Fitting an antibody Fv to the multidrug resistance operon repressor

A protein surface that mixes acidic, basic and nonpolar side chains poses an awkward problem: a binder must replace the water it strips from charged groups while fitting closely against their uncharged neighbours. A largely helical site on the multidrug resistance operon repressor of Photobacterium damselae presented this problem to a series of antibody Fv variants. All structures and outcomes here were computed predictions, untested by experiment.

Target sequence: MNDEKKIELVKELARLMMVTRSQIQQQMKRHDLPCNVESVRTLDELLNHPGINSHQLCQLTGFDKAHIARKVTEFEQKQLVYRQKDQKDKRITQLYLTAEGMDVARCCITLRNQTVLELMAGIQPNALESLNIFLESFKAENQK

Starting Fv: VH: QITLKESGPTLVKPTQTLTLTCTFSGFSISTSDFMASWIRQPPGKALEWLASIYGSDLKFYNPSLKSRLTVTKDTSKNQVVLTMTNMDPVDTATYYCARREDFYLAYWGQGTLVTVSS VL: DIQMTQSPSSLSTSVGDRVTITCRASQDINKQLAWYQQKPGKAPKLLIYDASSLQSGVASRFSGSGSGTDFTFTISSLQPEDVATYFCQQYLIPSNTFGQGTKLEIK

Predicted complex (target, then binder):
Amino acid sequence: MNDEKKIELVKELARLMMVTRSQIQQQMKRHDLPCNVESVRTLDELLNHPGINSHQLCQLTGFDKAHIARKVTEFEQKQLVYRQKDQKDKRITQLYLTAEGMDVARCCITLRNQTVLELMAGIQPNALESLNIFLESFKAENQK
Amino acid sequence: QITLKESGPTLVKPTQTLTLTCTFSGFSISTSDFMASWIRQPPGKALEWLASIYGSDLKFYNPSLKSRLTVTKDTSKNQVVLTMTNMDPVDTATYYCARREDFYLAYWGQGTLVTVSS
Amino acid sequence: DIQMTQSPSSLSTSVGDRVTITCRASQDINKQLAWYQQKPGKAPKLLIYDASSLQSGVASRFSGSGSGTDFTFTISSLQPEDVATYFCQQYLIPSNTFGQGTKLEIK
Repeated sequence: MNDEKKIELVKELARLMMVTRSQIQQQMKRHDLPCNVESVRTLDELLNHPGINSHQLCQLTGFDKAHIARKVTEFEQKQLVYRQKDQKDKRITQLYLTAEGMDVARCCITLRNQTVLELMAGIQPNALESLNIFLESFKAENQK
Repeated sequence: QITLKESGPTLVKPTQTLTLTCTFSGFSISTSDFMASWIRQPPGKALEWLASIYGSDLKFYNPSLKSRLTVTKDTSKNQVVLTMTNMDPVDTATYYCARREDFYLAYWGQGTLVTVSS
Repeated sequence: DIQMTQSPSSLSTSVGDRVTITCRASQDINKQLAWYQQKPGKAPKLLIYDASSLQSGVASRFSGSGSGTDFTFTISSLQPEDVATYFCQQYLIPSNTFGQGTKLEIK
């Protein structure tokens, strides 16, 4: 594969991501969810890590502190998240989903997963396996 | 002790709007962790979820029925209200309200049979 | 939407027998599954939550297992008072979907 084909491959991956995000956002709007597609990654990490702090959330999501602070404030105003001070270190704030927040998070994750599976419908398993090998190789070469 | 009781008409004519009320006792619906659901069961058939409402006033509706359903709460009366428009004989069912404890429906009302007569 | 497929639709067996009912979800629901008992003319009663946790006040002969998409409900030794319809419910998402139910009878 020549360099021109490699560049085009990355452009096509970017287009795939944009289409995927757009379709997830449409599904979230149709279901009247109180969050957008950008929130799904943060809600996913909050669901899987009860009591996570903002620093850990930045590390897991890849968003910076300002983005995470804004998202957590939005979630708290919408009653999706609540804060609790760490018992051992009162400087650390632990983050938890409310009951509503867990249901919203699960719905967002379900819609994301359904949208991804629909977009991948009819793609042969060996093609998906080859893509996975590519992505793992790319990640390994650029994680430094 | 937490109890739930459905109230409303037991007989409705086709095309009319059904309004059902669930009254909570032993628990305030204004708490932030409150969640309630409406579920119906046609005679001899499976349960069908209709709508849910949270203390934050976040709402979810069965997508197949969404255009016909409205769920609201009246915190001053400790009540949740379901409205279902354009009733049809196929909507004849026992209507339940239920309250979620944690993530599952632990408390159910007795149910009220609503007959839509032709 | 998440579809729940329950089997069998009816079951007839003897007092003292082991009863097994299965439920399959159309997608991975982890352990977000409950089992209910419903007697004629009554509201459903919660028996099992989180796939395997016994609700307070429920007899120990009732149990549940499974995760992901495949779930099993068991009565270890059927009693006469266990004649009822049993159904599963997923609560991974707020559109709480129910299995079709299994009518349990005694021979």

Binder residues carry the prefix HC (heavy chain) or LC (light chain), and unprefixed residues belong to the target. Numbering is sequential along each chain. Each round mutated the best design so far, called the incumbent.

1. HC S56L replaced a CDR-H2 serine that lay against Q79 and hydrogen-bonded to E100 through both side chain and backbone. Per the model, the mutation probably impaired recognition, and the starting design remained the incumbent. The variant could not be placed reliably on the target, so its contacts were uncertain. Leucine lacks a hydroxyl to offer E100, which may account for the loss.

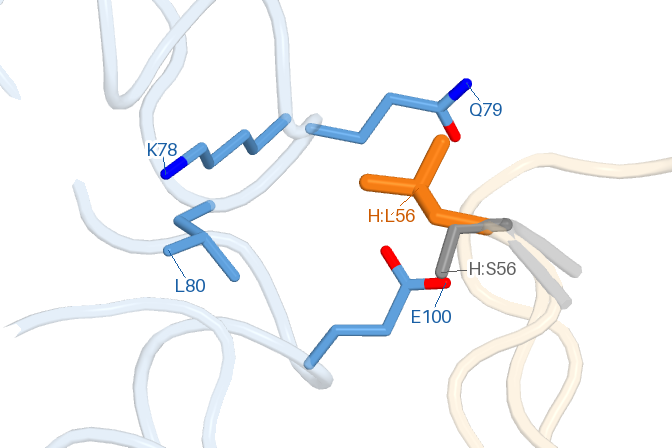
HC S56L overlaid on the earlier pose near K78, Q79, L80 and E100, with the old side chain gray, the new one orange and target residues blue. Only one of the repeated predictions is pictured each time, with dashes for its possible hydrogen bonds; a bond that most other predictions lack is treated as absent in the text.

2. LC S95F changed a CDR-L3 serine that had no steady contact with the target. The prediction made it a winner for binding by a wide margin, and it became the incumbent. The phenylalanine packed against H31 and C107, while HC F103 lost contact with R106. The ring probably filled a space that serine was too small to reach across.

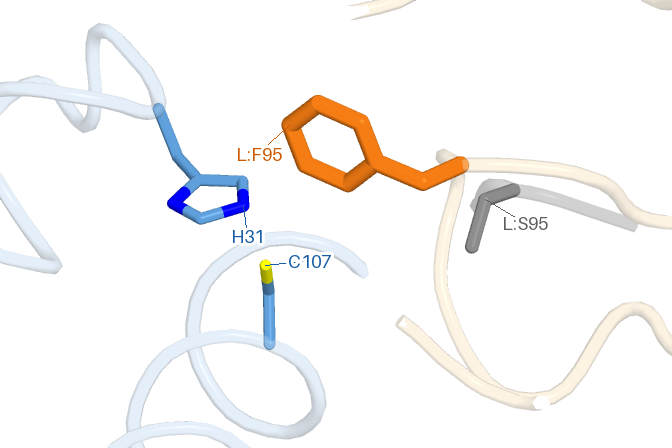
LC S95F beside target H31 and C107.

3. LC Q32Y exchanged a CDR-L1 glutamine that only grazed R106. The predicted effect was stronger binding, and the mutation was kept. Tyrosine lay against R106, and the backbones of LC Y91 and LC L92 gained hydrogen bonds to that arginine, although framework residue HC K66 lost its bond to the R30 backbone. An aromatic ring suits arginine's flat guanidinium group and may have steadied it beside CDR-L3.

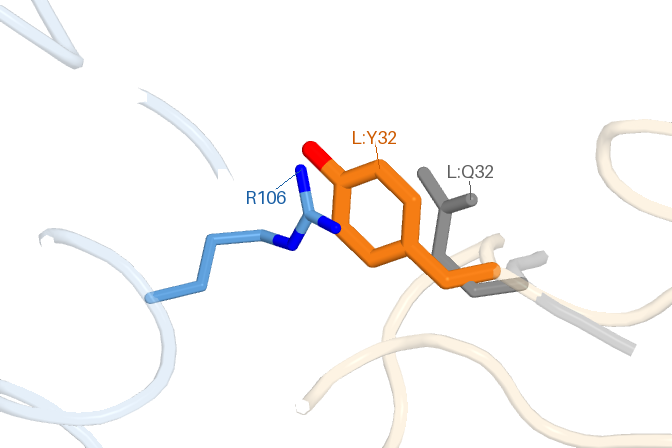
LC Q32Y beside target R106.

4. HC M35K put a charge in CDR-H1, where methionine had made no lasting target contact. The change sharply decreased predicted affinity and was discarded. Lysine merely brushed D103. HC S56 gained a backbone bond to E100, but HC L58 lost contact with E100, HC F103 with A99 and LC Y91 with R106. The lysine probably gave up water without a salt bridge in return.

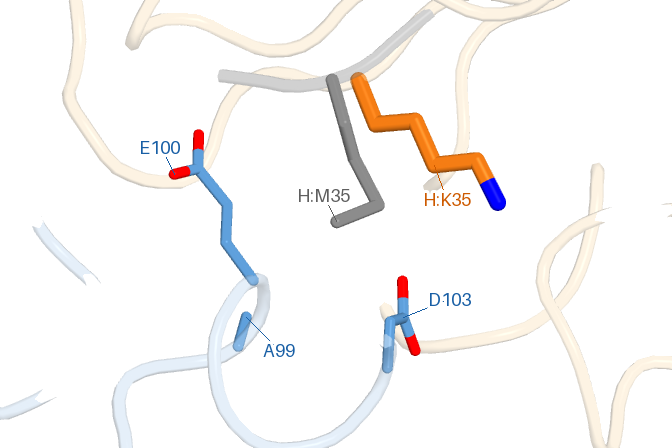
HC M35K with target A99, E100 and D103.

5. LC F95I substituted a branched aliphatic side chain for the ring lying against H31 and C107. Modelled binding was far worse than that of the incumbent, which stood. Isoleucine reached H31 but not C107. Despite new hydrogen bonds elsewhere, those from LC Q27 to Q114 and LC Y91 to R106 disappeared. Hydrophobicity alone apparently could not replace the ring's reach and shape.

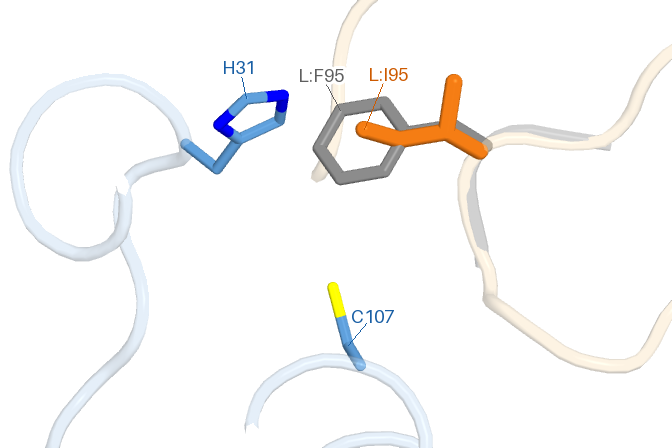
LC F95I with target H31 and C107.

6. LC F95N replaced the same ring, the partner of H31 and C107, with a small amide. Per the model, recognition was probably severely impaired, so phenylalanine stayed. Asparagine found no steady partner, and LC L92 stopped packing against R106. The amide was likely too short and polar for this patch.

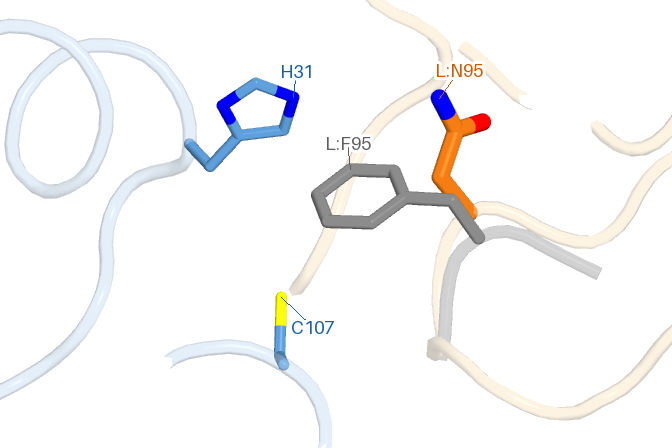
LC F95N with target H31 and C107.

7. HC R100S and LC L92Y came together. The CDR-H3 arginine had formed a salt bridge with D103, while the CDR-L3 leucine had touched R106 and T110 and bonded to R106 through its backbone. The pair was predicted to be a heavy loser for binding and was dropped. Serine made no stable contact, and tyrosine kept R106 but lost T110, as hydrogen bonds shifted elsewhere. The missing salt bridge was a plausible cause, but this round could not apportion the damage.

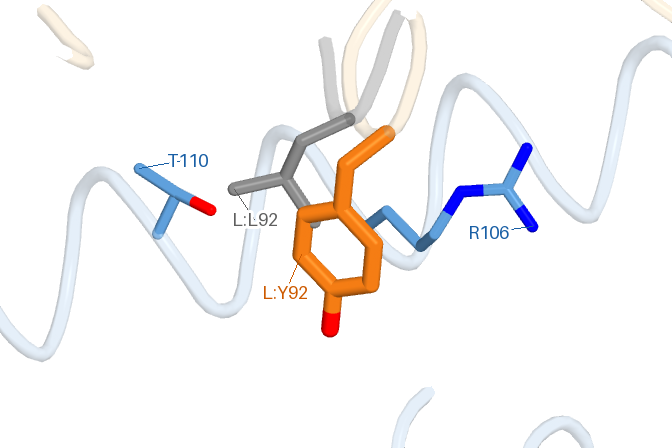
LC L92Y with target R106 and T110.

8. HC F103S was paired with LC L92Q. The CDR-H3 phenylalanine had rested on A99 and M102, and the leucine on R106 and T110. The computed effect was stronger binding, and both mutations entered the incumbent. Glutamine preserved the packing and backbone bond with R106 and hydrogen-bonded to T110. Serine had no steady contact, and HC R100 now lay near the like charge of R106. A polar partner for T110 may have helped, although neither mutation was tested alone.

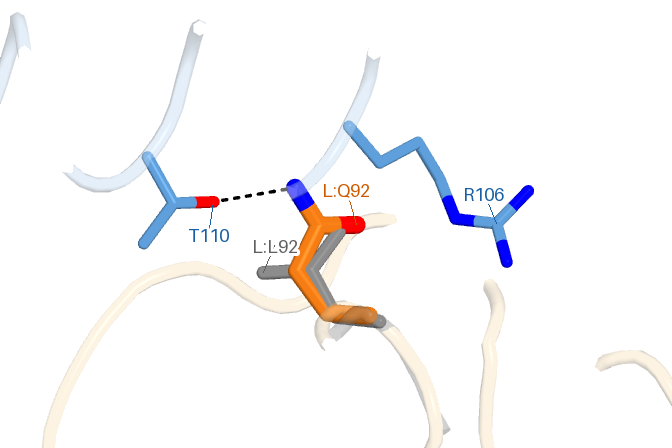
LC L92Q with target R106 and T110.

9. LC Y91E placed an acid at a CDR-L3 position whose backbone bonded to R106. The change decreased predicted affinity and was not kept. The backbone bond survived, so the contacts did not explain the result. Glutamate formed no salt bridge with R106, a reminder that nearby opposite charges need not pair.

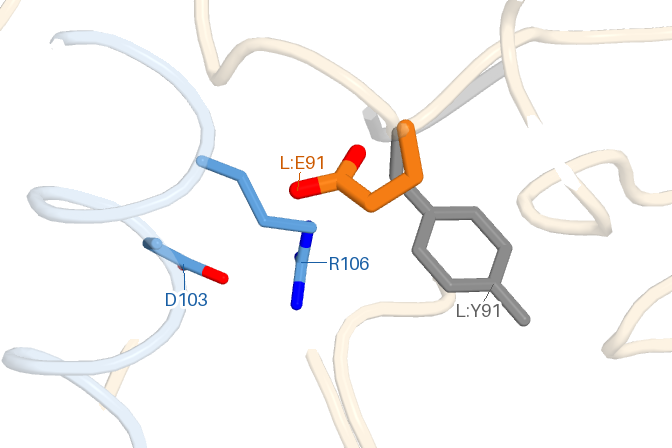
LC Y91E with target D103 and R106.

10. LC F95T put a small, branched alcohol in place of the ring against H31 and C107. Predicted binding was worse than that of the incumbent, which was retained. Threonine only skimmed H31, suggesting again that the ring's packing mattered. The contacts did not show why the penalty was milder than isoleucine's, though the incumbent had since changed.

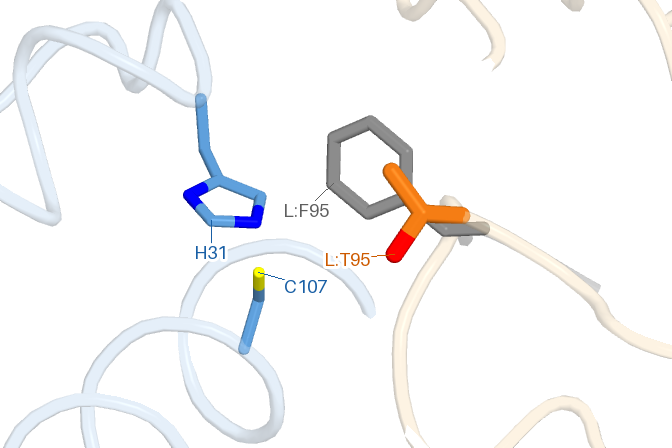
LC F95T with target H31 and C107.

11. HC S56N and HC R100L altered the serine that touched Q79 and bonded to E100, and the arginine that paired with D103 near R106. Per the model, recognition probably suffered greatly, and neither was kept. Asparagine stayed against Q79 but bonded to the K78 backbone instead of E100. Leucine found no steady partner, while HC S103 gained hydrogen bonds to D103 and R106. Losing the original bonds to both acids likely outweighed these gains and any relief of charge repulsion, though the mutations' separate effects were unknown.

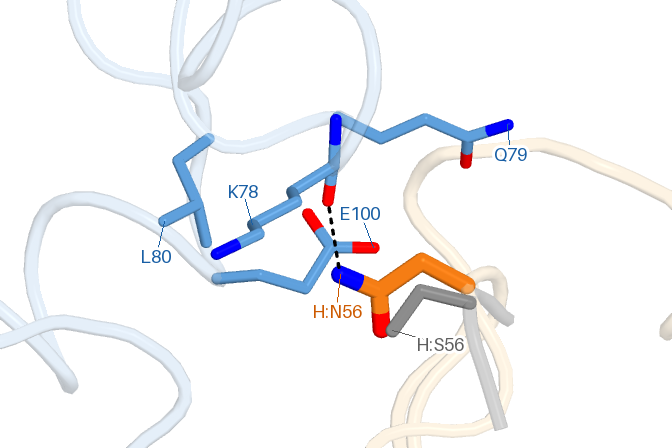
HC S56N with target K78, Q79, L80 and E100.

12. LC Q92Y replaced the glutamine that engaged R106 and hydrogen-bonded to T110. It was a predicted loser for binding, and glutamine stayed. Tyrosine held the R106 contacts but not the T110 bond, and LC Y91 lost its backbone bond to R106. Gains at HC K66 and LC P94 did not compensate. This single mutation supported the inference that a polar link to T110 was useful.

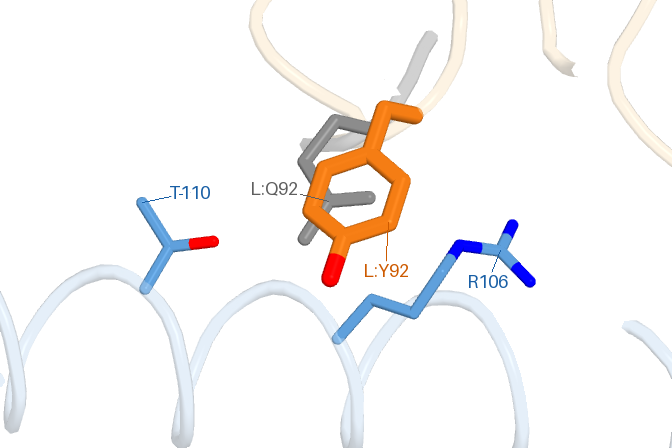
LC Q92Y with target R106 and T110.

13. HC S56T was combined with LC Q92Y, changing the serine at Q79 and E100 and the glutamine at R106 and T110. The expected effect was weaker binding, and the incumbent stood. Threonine kept the serine's contacts and added packing against E100, whereas tyrosine again missed T110, and LC Q27 parted from Q114. Since LC Q92Y had fared similarly alone, it could account for the loss, leaving threonine's own effect unresolved.

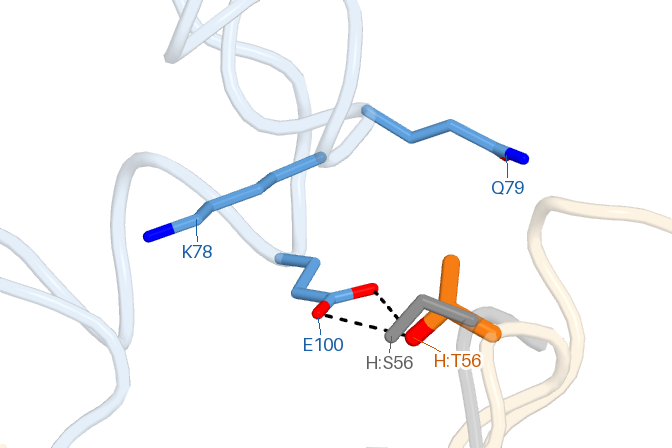
HC S56T with target K78, Q79 and E100.

14. LC F95N was tried again, now removing the ring at H31 and C107 from a design carrying HC S103 and LC Q92. The change greatly decreased computed affinity and was rejected. Asparagine again made no lasting contact, and LC Q92 lost its backbone bond to R106. The ring may therefore have helped to seat the neighbouring part of CDR-L3 as well.

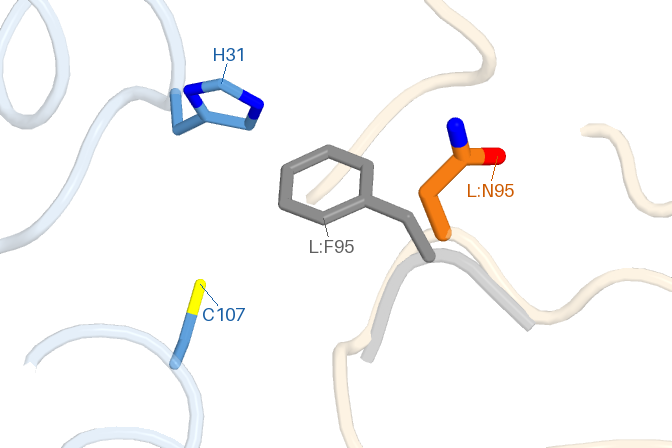
LC F95N beside target H31 and C107.

15. LC I93T shortened a CDR-L3 side chain that packed against C107 and T110. Modelled binding was on par with that of the incumbent, which kept its isoleucine. Threonine touched the same residues. Both side chains branch at the beta carbon, and that shared shape probably sufficed.

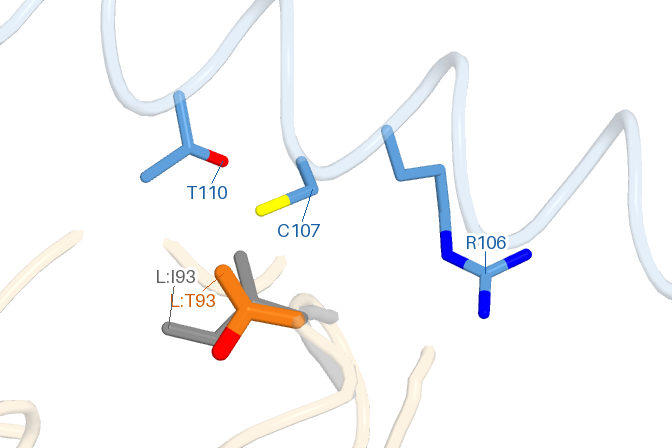
LC I93T with target R106, C107 and T110.

16. HC Y54L replaced a CDR-H2 tyrosine that lay across E100 and D103 and hydrogen-bonded to the latter. Per the model, recognition was probably impaired, and tyrosine was retained. Leucine touched only E100. Nearby backbone groups gained bonds to E100, but LC Q92 lost its backbone bond to R106 and LC F95 left C107. The tyrosine's reach to D103 may have helped to position the whole Fv.

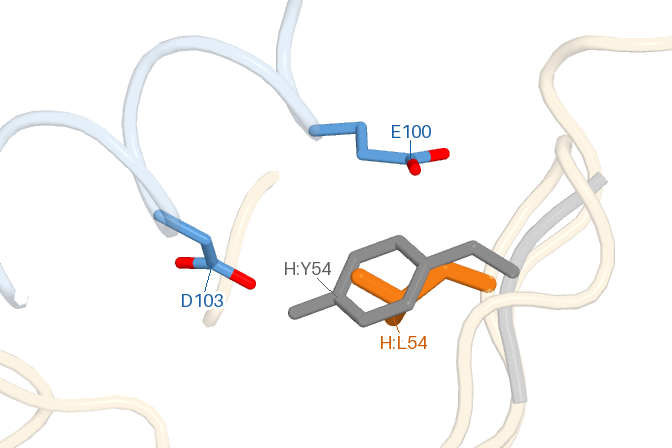
HC Y54L with target E100 and D103.

The best design overall was the incumbent from round 8, carrying HC F103S, LC Q32Y, LC L92Q and LC S95F. It was predicted to bind far better than the starting Fv, with a confidently modelled interface.

Final Fv: VH: QITLKESGPTLVKPTQTLTLTCTFSGFSISTSDFMASWIRQPPGKALEWLASIYGSDLKFYNPSLKSRLTVTKDTSKNQVVLTMTNMDPVDTATYYCARREDSYLAYWGQGTLVTVSS VL: DIQMTQSPSSLSTSVGDRVTITCRASQDINKYLAWYQQKPGKAPKLLIYDASSLQSGVASRFSGSGSGTDFTFTISSLQPEDVATYFCQQYQIPFNTFGQGTKLEIK

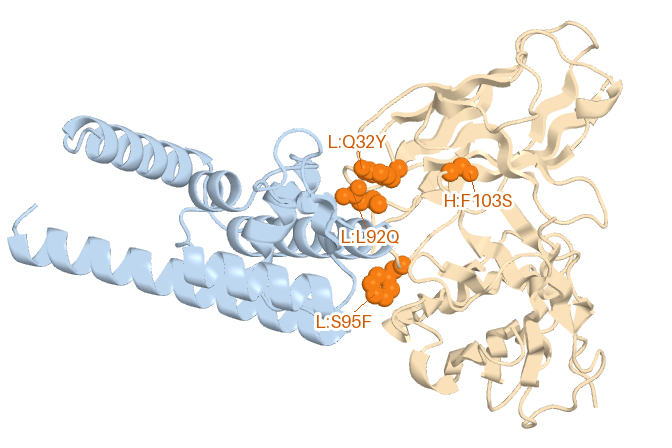
The final complex, with the target pale blue, the binder pale orange and side chains that differ from the start as orange spheres.

On the light chain, the predictions favored an aromatic ring at LC 95 against H31 and C107, a tyrosine at LC 32 against R106, and a glutamine at LC 92 able to hydrogen-bond to T110. LC 93 accepted either isoleucine or threonine. On the heavy chain, they favored partners for the target's acids: a small hydroxyl side chain at HC 56 for E100, and a tyrosine at HC 54 and an arginine at HC 100 for D103, although the arginine was only ever replaced alongside another mutation. The ring at HC 103 appeared dispensable, at least in the company of LC Q92.

The predictions disfavored isoleucine, threonine or asparagine at LC 95, leucine at HC 54 or HC 56, tyrosine at LC 92, and new charges that found no salt bridge, namely lysine at HC 35 and glutamate at LC 91.